The target is the cell division protein SepF from Methanobrevibacter.

Target sequence: MSFIDTLKRSLGFDEETREPVTSEYADDILENDFYIAPEQPFYEIILIRPRTVDDMDYVFDQIVEENNPVIVDLAFLENEGPDPFQMAGEKIKILRKEYKAEAISLCKGPDKNMIILTPPRIKIIKKE

Starting nanobody, numbered sequentially along the chain: EVQLVESGGGLVQAGGSLRLSCVASGITFGNNPVAWYRQPPGNERDWVATIYKTKPSSADSVKGRFTVSRDNAKNTLYLQMNSLEPEDTATYYCWDYKNKIWGQGTLVTVSS

Structure prediction before any mutation:
């Protein structure tokens, strides 16, 4: 990889936006990608793109009943109109305020609006 | 035709207990999140406790003293209030998040 390509990635040109900052993760993972042998404690991270407001009930179940973190892509509901998007937001507000869930925006663009929601037992740590 | 009816309010001495009920008609609570709110005299309506399926959550001010529960067979939401304090004096309301319906309220007065 040339110095110019590395510099472009460091300056945040598209590759960093389209690809996560790979210099922090990818190189360390390459030799370990094929060596995931140990059985791990059973965690699920749910990824869902709700197509109806009722699909948000599954998100609610995962946070409240199953205690699993959920990555929610709200873009489909947002494109359906302001009402479905607002209704999804209301369910997220219940989770945050009454069930102490944490919510952090992961990315927002024309075709995606991704947040991560975590139950109280899973704390989100942002490192500067 | 659709309504929530609270009952069980009244006058009680500090340290006492009350159990509130909220019966739904025209709808079923089912597995929807349902909640208790309260409005102290001259103040805004405050969240007290919510139950989703079998998982309750309550405001810090009532945690350990109030217990929310539901009986889906009776289509009824309950609030068990223990160790009542004068600051718990309020009108207590039932709220259904899915149907966006308030009950009429039941008054709880806690005397010292």
């Amino acid at each position: 990889m040339s110095f110019i390509d590395t510099l472009k990635r460091s300056l945040g040109f598209d590759e960093e936006t389209r690809e996560p900052v790979t210099s922090e993760y990818a190189d360390d993972i390459l030799e370990n990608d094929f060596y995931i042998a140990p059985e791990q404690p059973f965690y699920e991270i749910i990824l869902i793109r709700p197509r109806t407001v009722d699909d948000m009930d599954y998100v609610f179940d995962q946070i409240v009943e199953e205690n699993n973190p959920v990555i929610v892509d709200l873009a489909f509901l947002e494109n359906e109109g302001p009402d479905p998007f607002q209704m999804a937001g209301e369910k997220i507000k219940i989770l945050r305020k009454e069930y102490k869930a944490e919510a952090i925006s992961l990315c927002k663009g024309p075709d995606k609006n991704m947040i991560i929601l975590t139950p109280p037992r899973i704390k989100i740590i942002k490192k500067e | 035709e659709v309504q929530l009816v609270e009952s069980g309010g009244g006058l009680v001495q500090a340290g006492g207990s009350l159990r509130l009920s909220c019966v739904a008609s025209g709808i079923t609570f089912g597995n929807n999140p349902v909640a208790w709110y309260r409005q102290p005299p001259g103040n805004e309506r405050d969240w007290v406790a919510t139950i989703y399926k079998t998982k309750p959550s309550s405001a810090d001010s009532v945690k350990g003293r109030f217990t929310v529960s539901r009986d889906n067979a009776k289509n009824t939401l309950y609030l068990q209030m223990n160790s009542l304090e004068p600051e718990d004096t309020a009108t207590y309301y039932c709220w259904d998040y899915k149907n966006k319906i308030w009950g009429q309220g039941t008054l709880v007065t806690v005397s010292s």

All structures and outcomes here are computed rather than measured, with each predicted complex scored at its binding interface.

The first trial is S57D, in the binder's CDR2. Ser57 hydrogen bonds to the backbone of the target's Glu98 and rests against its Tyr99. Computed binding goes down sharply, and the starting design remains the incumbent. The variant has no reliable predicted pose, so there are no new contacts to inspect. A likely problem is that aspartate brings negative charge up to an acidic residue and cannot donate a hydrogen bond as serine does.

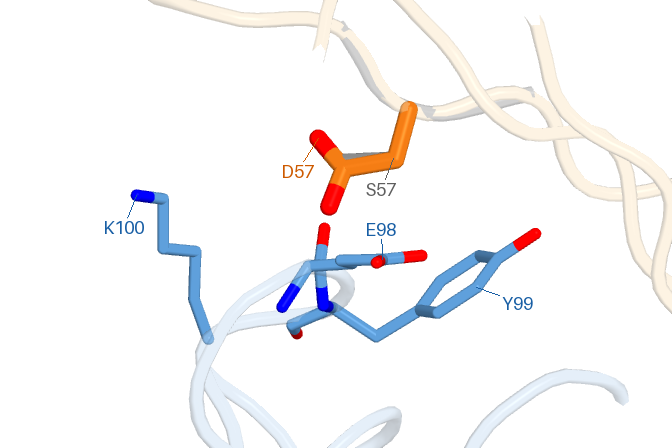
S57D laid onto the earlier pose near the target's Glu98, Tyr99 and Lys100, with the old side chain gray, the new one orange and target residues blue. Only one of the repeated predictions is pictured each time, with dashes for its possible hydrogen bonds; the text counts only contacts that most of the models share.

K53E reverses a charge in the same loop. The binder's Lys53 forms a salt bridge with the target's Asp61 and lies against Glu65. The variant is far inferior by the score and is dropped. It cannot be placed on the target with confidence, probably because an attraction to this acidic patch has become a repulsion.

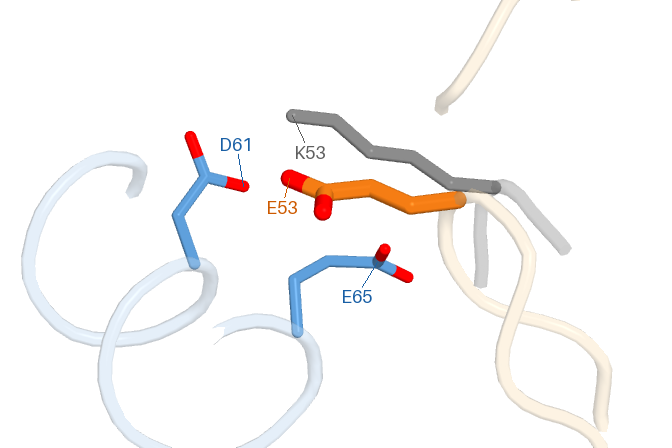
K53E laid onto the earlier pose, beside the target's Asp61 and Glu65.

Next comes P56G/S57T. The binder's Pro56 only grazes the target's Tyr99, while Ser57 has its contacts with Glu98 and Tyr99. Computed binding goes up, and this design becomes the incumbent. Gly56 is as marginal a contact as the proline was. Thr57 keeps the hydrogen bond and adds packing against Glu98, although the binder's Tyr37 loses its hydrogen bond to that residue. Threonine's extra methyl may improve the fit, or glycine may let the loop relax, and the trial cannot separate the two.

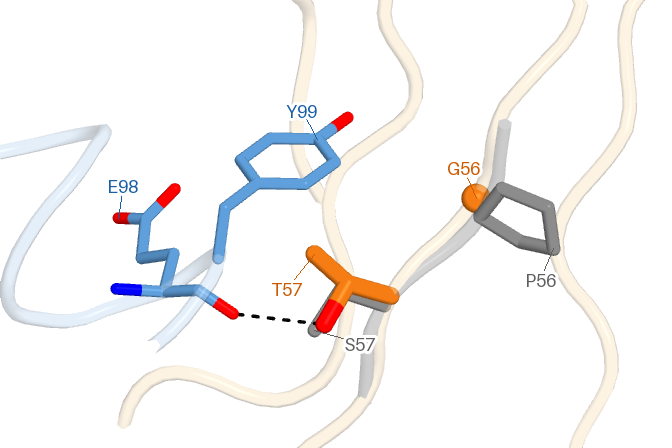
P56G/S57T with the target's Glu98 and Tyr99.

K98D moves to CDR3, where the binder's Lys98 has no lasting contact with the target. The result is superior by the score, so Asp98 is carried forward. It forms a salt bridge with the target's Lys91. Elsewhere, the binder's Pro33 meets Phe60 and its Thr54 hydrogen bonds to Glu65, while its Lys55 slips off Glu65. The gain plausibly comes from giving a target lysine an oppositely charged partner: even a largely acidic surface has spots that suit an acid.

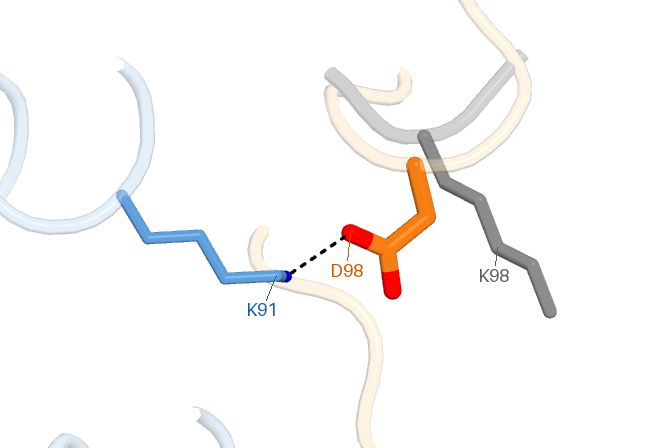
K98D with the target's Lys91.

K55W puts a large aromatic group in CDR2. The binder's Lys55 leans on the target's Val64 and makes a backbone hydrogen bond to Tyr99. Computed binding holds about level, and the incumbent stays. Trp55 reproduces both contacts, while the binder's Pro33, Tyr52 and Lys53 each give up some packing. A backbone bond needs no particular side chain, which may explain why such different residues serve equally here.

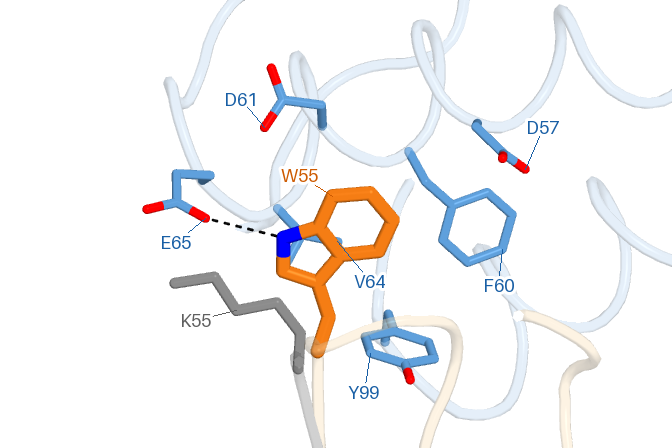
K55W, with the old binder laid onto the new pose, among the target's Asp57, Phe60, Asp61, Val64, Glu65 and Tyr99.

Y97E changes a CDR3 tyrosine that sits against the target's Ile94 and hydrogen bonds to its Glu98. Computed binding goes down, so Tyr97 is retained. Glu97 still reaches Ile94, but the hydrogen bond is gone and its carboxylate lies close to the target's Glu90. That meeting of like charges is the likely cost, just one position from where an aspartate helped.

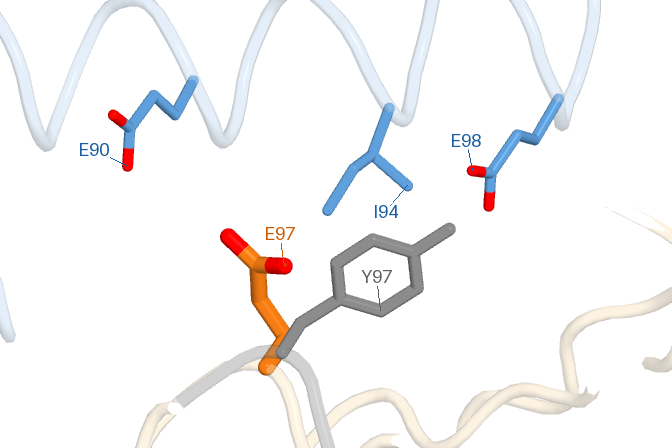
Y97E with the target's Glu90, Ile94 and Glu98.

Y52W swaps one aromatic residue for another in CDR2. In the incumbent, Tyr52 lies against the target's Phe60, Asp61 and Val64. It hydrogen bonds to Asp61 and the backbone of Asp57, and its own backbone bonds to Tyr99. The variant is far superior by the score and takes over as the incumbent.

Trp52 keeps the backbone bond, hydrogen bonds to Asp57, and nestles among Phe60, Lys91, Ile94, Leu95 and Tyr99. The neighbors adjust too: the binder's Pro33 trades Phe60 for Lys91 and Ile94, its Lys53 trades Glu65 for Asp57, and its Thr50 leaves Tyr99. The broader indole ring appears to fill a mostly hydrophobic pocket between the target's helices, burying surface that tyrosine did not reach.

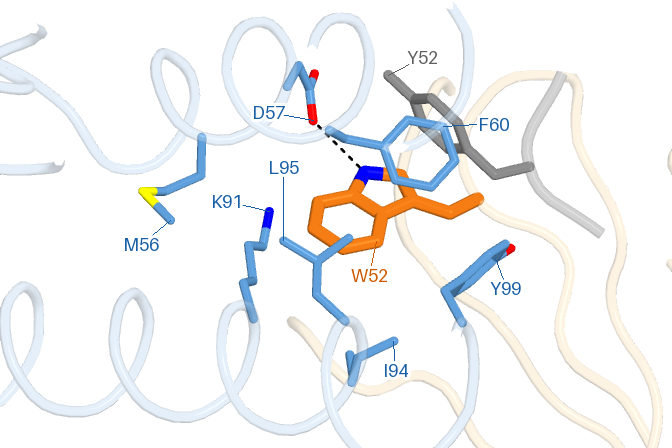
Y52W among the target's Met56, Asp57, Phe60, Lys91, Ile94, Leu95 and Tyr99.

Y97R tries a positive charge at binder position 97, where the tyrosine now touches the target's Glu90 as well as Ile94 and Glu98. Computed binding goes down steeply, and the change is discarded. No dependable pose emerges. With glutamates nearby, arginine might have looked like a good match, and the contacts do not explain the result. One possibility is that a charged group is costly beside the nonpolar Ile94 and the positive Lys91.

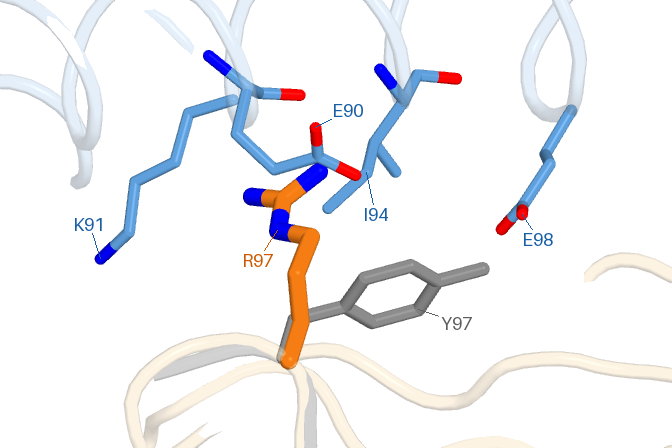
Y97R laid onto the earlier pose, near the target's Glu90, Lys91, Ile94 and Glu98.

T57A trims the binder's Thr57, which hydrogen bonds to the backbone of the target's Glu98 and presses on Glu98 and Tyr99. By the score the two designs are about even, and threonine stays. Ala57 keeps only the packing on Tyr99, while the binder's Thr50 gains a backbone hydrogen bond to that tyrosine. The bond from position 57 therefore seems dispensable, perhaps because the new one compensates. This also suggests that the trouble with aspartate went beyond a lost hydrogen bond.

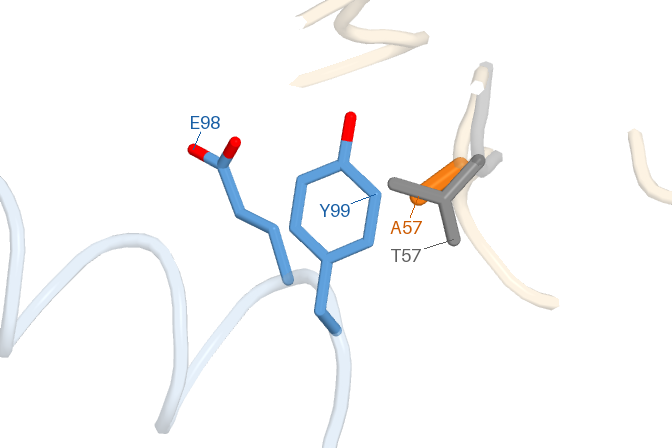
T57A with the target's Glu98 and Tyr99.

N31M/K53S alters CDR1 and CDR2 together. The binder's Asn31 only brushes the target's Asp57, whereas Lys53 runs along Asp57, Phe60 and Asp61 and forms a salt bridge with Asp61. The pair is far inferior by the score, and neither change is kept. The prediction gives no trustworthy pose. Losing the lysine is the natural suspect, given what K53E did, but the methionine could share the blame.

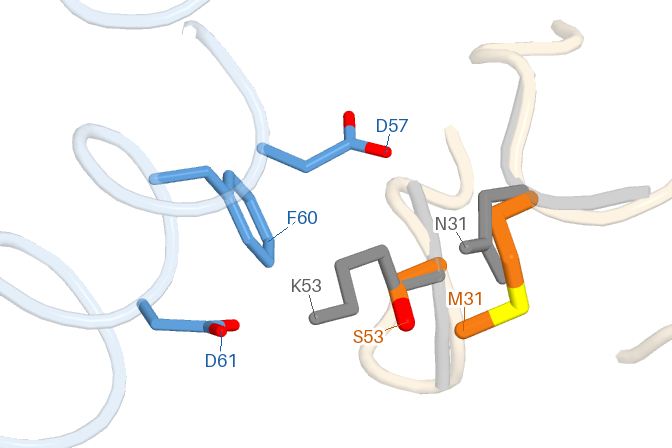
N31M/K53S laid onto the earlier pose, beside the target's Asp57, Phe60 and Asp61.

T57G removes the side chain of the binder's Thr57 altogether, at its contact with the target's Glu98 and Tyr99. Computed binding goes down, leaving the incumbent in place. Gly57 hardly reaches either residue, though Thr50 gains the same backbone bond to Tyr99 that it did with alanine. The comparison suggests that at least a methyl group is needed to rest on Tyr99. A glycine right after Gly56 may also leave the loop too flexible.

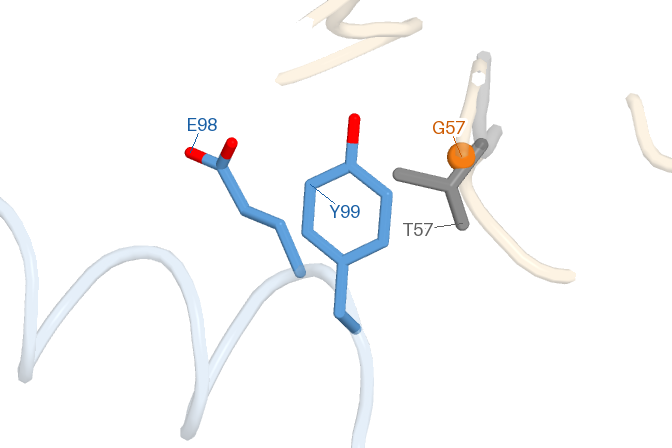
T57G with the target's Glu98 and Tyr99.

Y97V puts a small, branched hydrophobic residue in place of the binder's Tyr97, which contacts the target's Glu90, Ile94 and Glu98. Computed binding is essentially unchanged, and the incumbent stands. Val97 touches only Ile94, and the binder's Asp98 stops packing on the target's Met87. Neither the aromatic ring nor its hydrogen bond appears essential, which points to charge as the problem with glutamate and arginine.

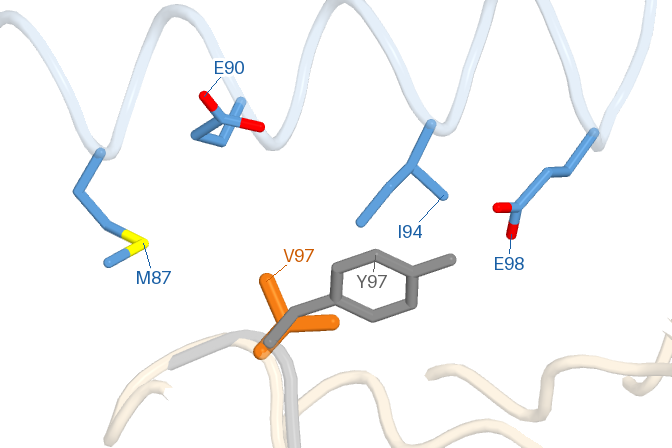
Y97V with the target's Met87, Glu90, Ile94 and Glu98.

K100R is a conservative change in CDR3. The binder's Lys100 formed a salt bridge with the target's Glu90 in the starting design, but in the incumbent it merely skims Met87. The score shows no clear difference, so lysine remains. Arg100 does reach the target's Asp83 and forms a salt bridge. Such a pair at the rim of an interface may be worth little, since water already satisfies both charges.

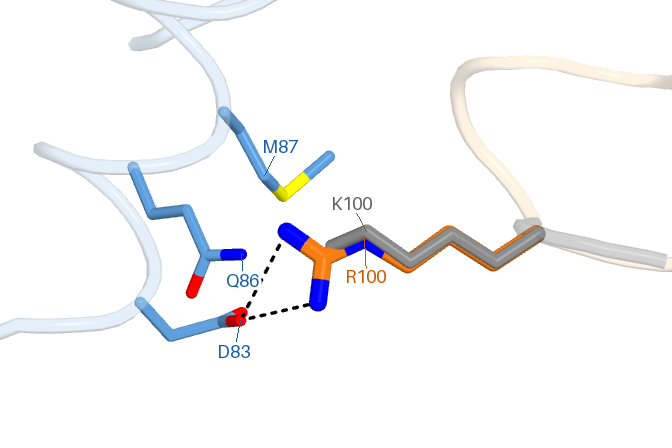
K100R with the target's Asp83, Gln86 and Met87.

W52V replaces the binder's Trp52, which hydrogen bonds to the target's Asp57 and Tyr99 and sits among Phe60, Lys91, Ile94, Leu95 and Tyr99. Computed binding goes down a long way, and tryptophan is kept. The variant has no convincing pose. Valine is hydrophobic but probably much too short to fill the pocket, and its side chain cannot hydrogen bond. Across valine, tyrosine and tryptophan, the predictions improve with size.

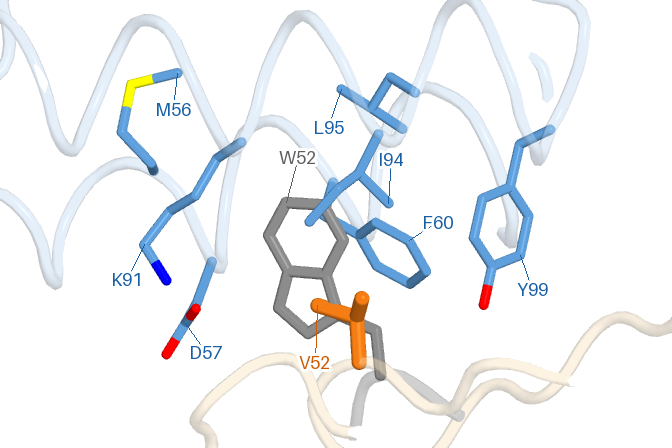
W52V laid onto the earlier pose, among the target's Met56, Asp57, Phe60, Lys91, Ile94, Leu95 and Tyr99.

I51Y/Y97N pairs a CDR2 change with one in CDR3. The binder's Ile51 scarcely meets the target's Tyr99, while Tyr97 contacts Glu90, Ile94 and Glu98. Computed binding stays about where it was, and the pair is not adopted. Tyr51 remains peripheral, and Asn97 keeps only the contact with Ile94. Elsewhere the binder's Asn31 and Thr54 gain hydrogen bonds to Asp57 and Glu65, and its Lys100 pairs with Glu90, while its Lys53 and Lys55 lose some packing. The result fits a tolerance for uncharged residues at position 97, although the two changes could be offsetting each other.

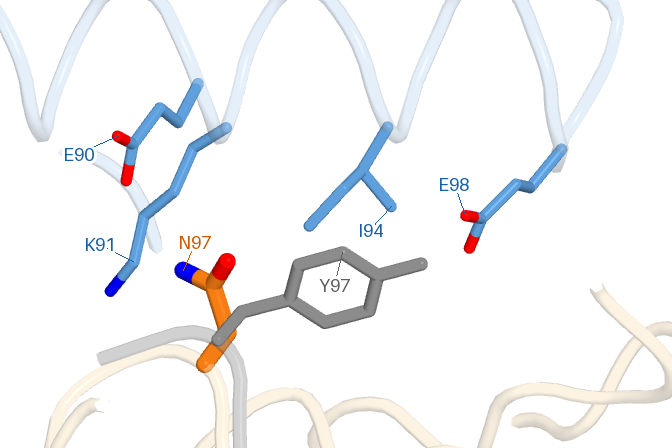
The Y97N change with the target's Glu90, Lys91, Ile94 and Glu98.

T50S removes a methyl group from the binder's Thr50, a CDR2 residue that hydrogen bonds to the target's Glu98. The variant is on a par with the incumbent by the score, and Thr50 stays. Ser50 makes the same bond, suggesting that the hydroxyl provides the useful contact and the methyl adds little.

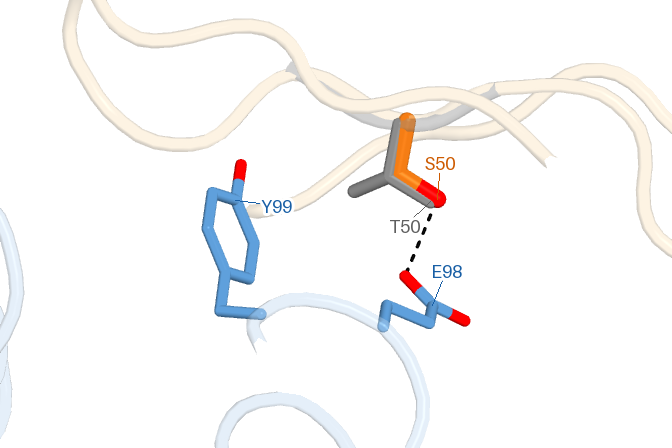
T50S with the target's Glu98 and Tyr99.

The best design overall carries Y52W/P56G/S57T/K98D. It is far superior to the starting nanobody by the score, and its interface is predicted with confidence.

Final sequence: EVQLVESGGGLVQAGGSLRLSCVASGITFGNNPVAWYRQPPGNERDWVATIWKTKGTSADSVKGRFTVSRDNAKNTLYLQMNSLEPEDTATYYCWDYDNKIWGQGTLVTVSS

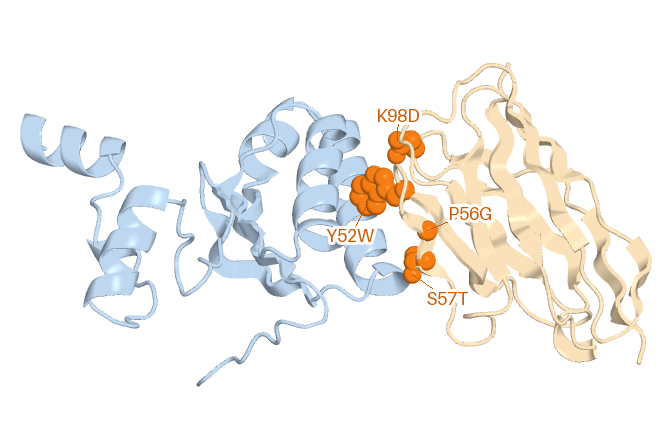
The whole final complex, with the target pale blue, the binder pale orange and the side chains that differ from the start shown as orange spheres.

Above all, the predictions favor a large aromatic residue at binder position 52, with tryptophan filling the pocket formed by the target's Phe60, Lys91, Ile94, Leu95 and Tyr99. Around this anchor they favor charges matched to their immediate neighbors: lysine at binder position 53 for the target's Asp61, and aspartate at binder position 98 for the target's Lys91.

The supporting positions are more forgiving. Binder position 57 suits a small neutral side chain resting on the target's Tyr99, and position 97 suits an uncharged one against Ile94. Serine or threonine at position 50 supplies a hydrogen bond to the target's Glu98, which the framework residue Trp47 also contacts. Extra bulk at position 55 and a salt bridge from position 100 to Asp83 bring no computed gain. On the evidence of these predictions, the things to avoid are a small residue at binder position 52, an acid at 53 or 57, glycine at 57, and a charge of either sign at 97.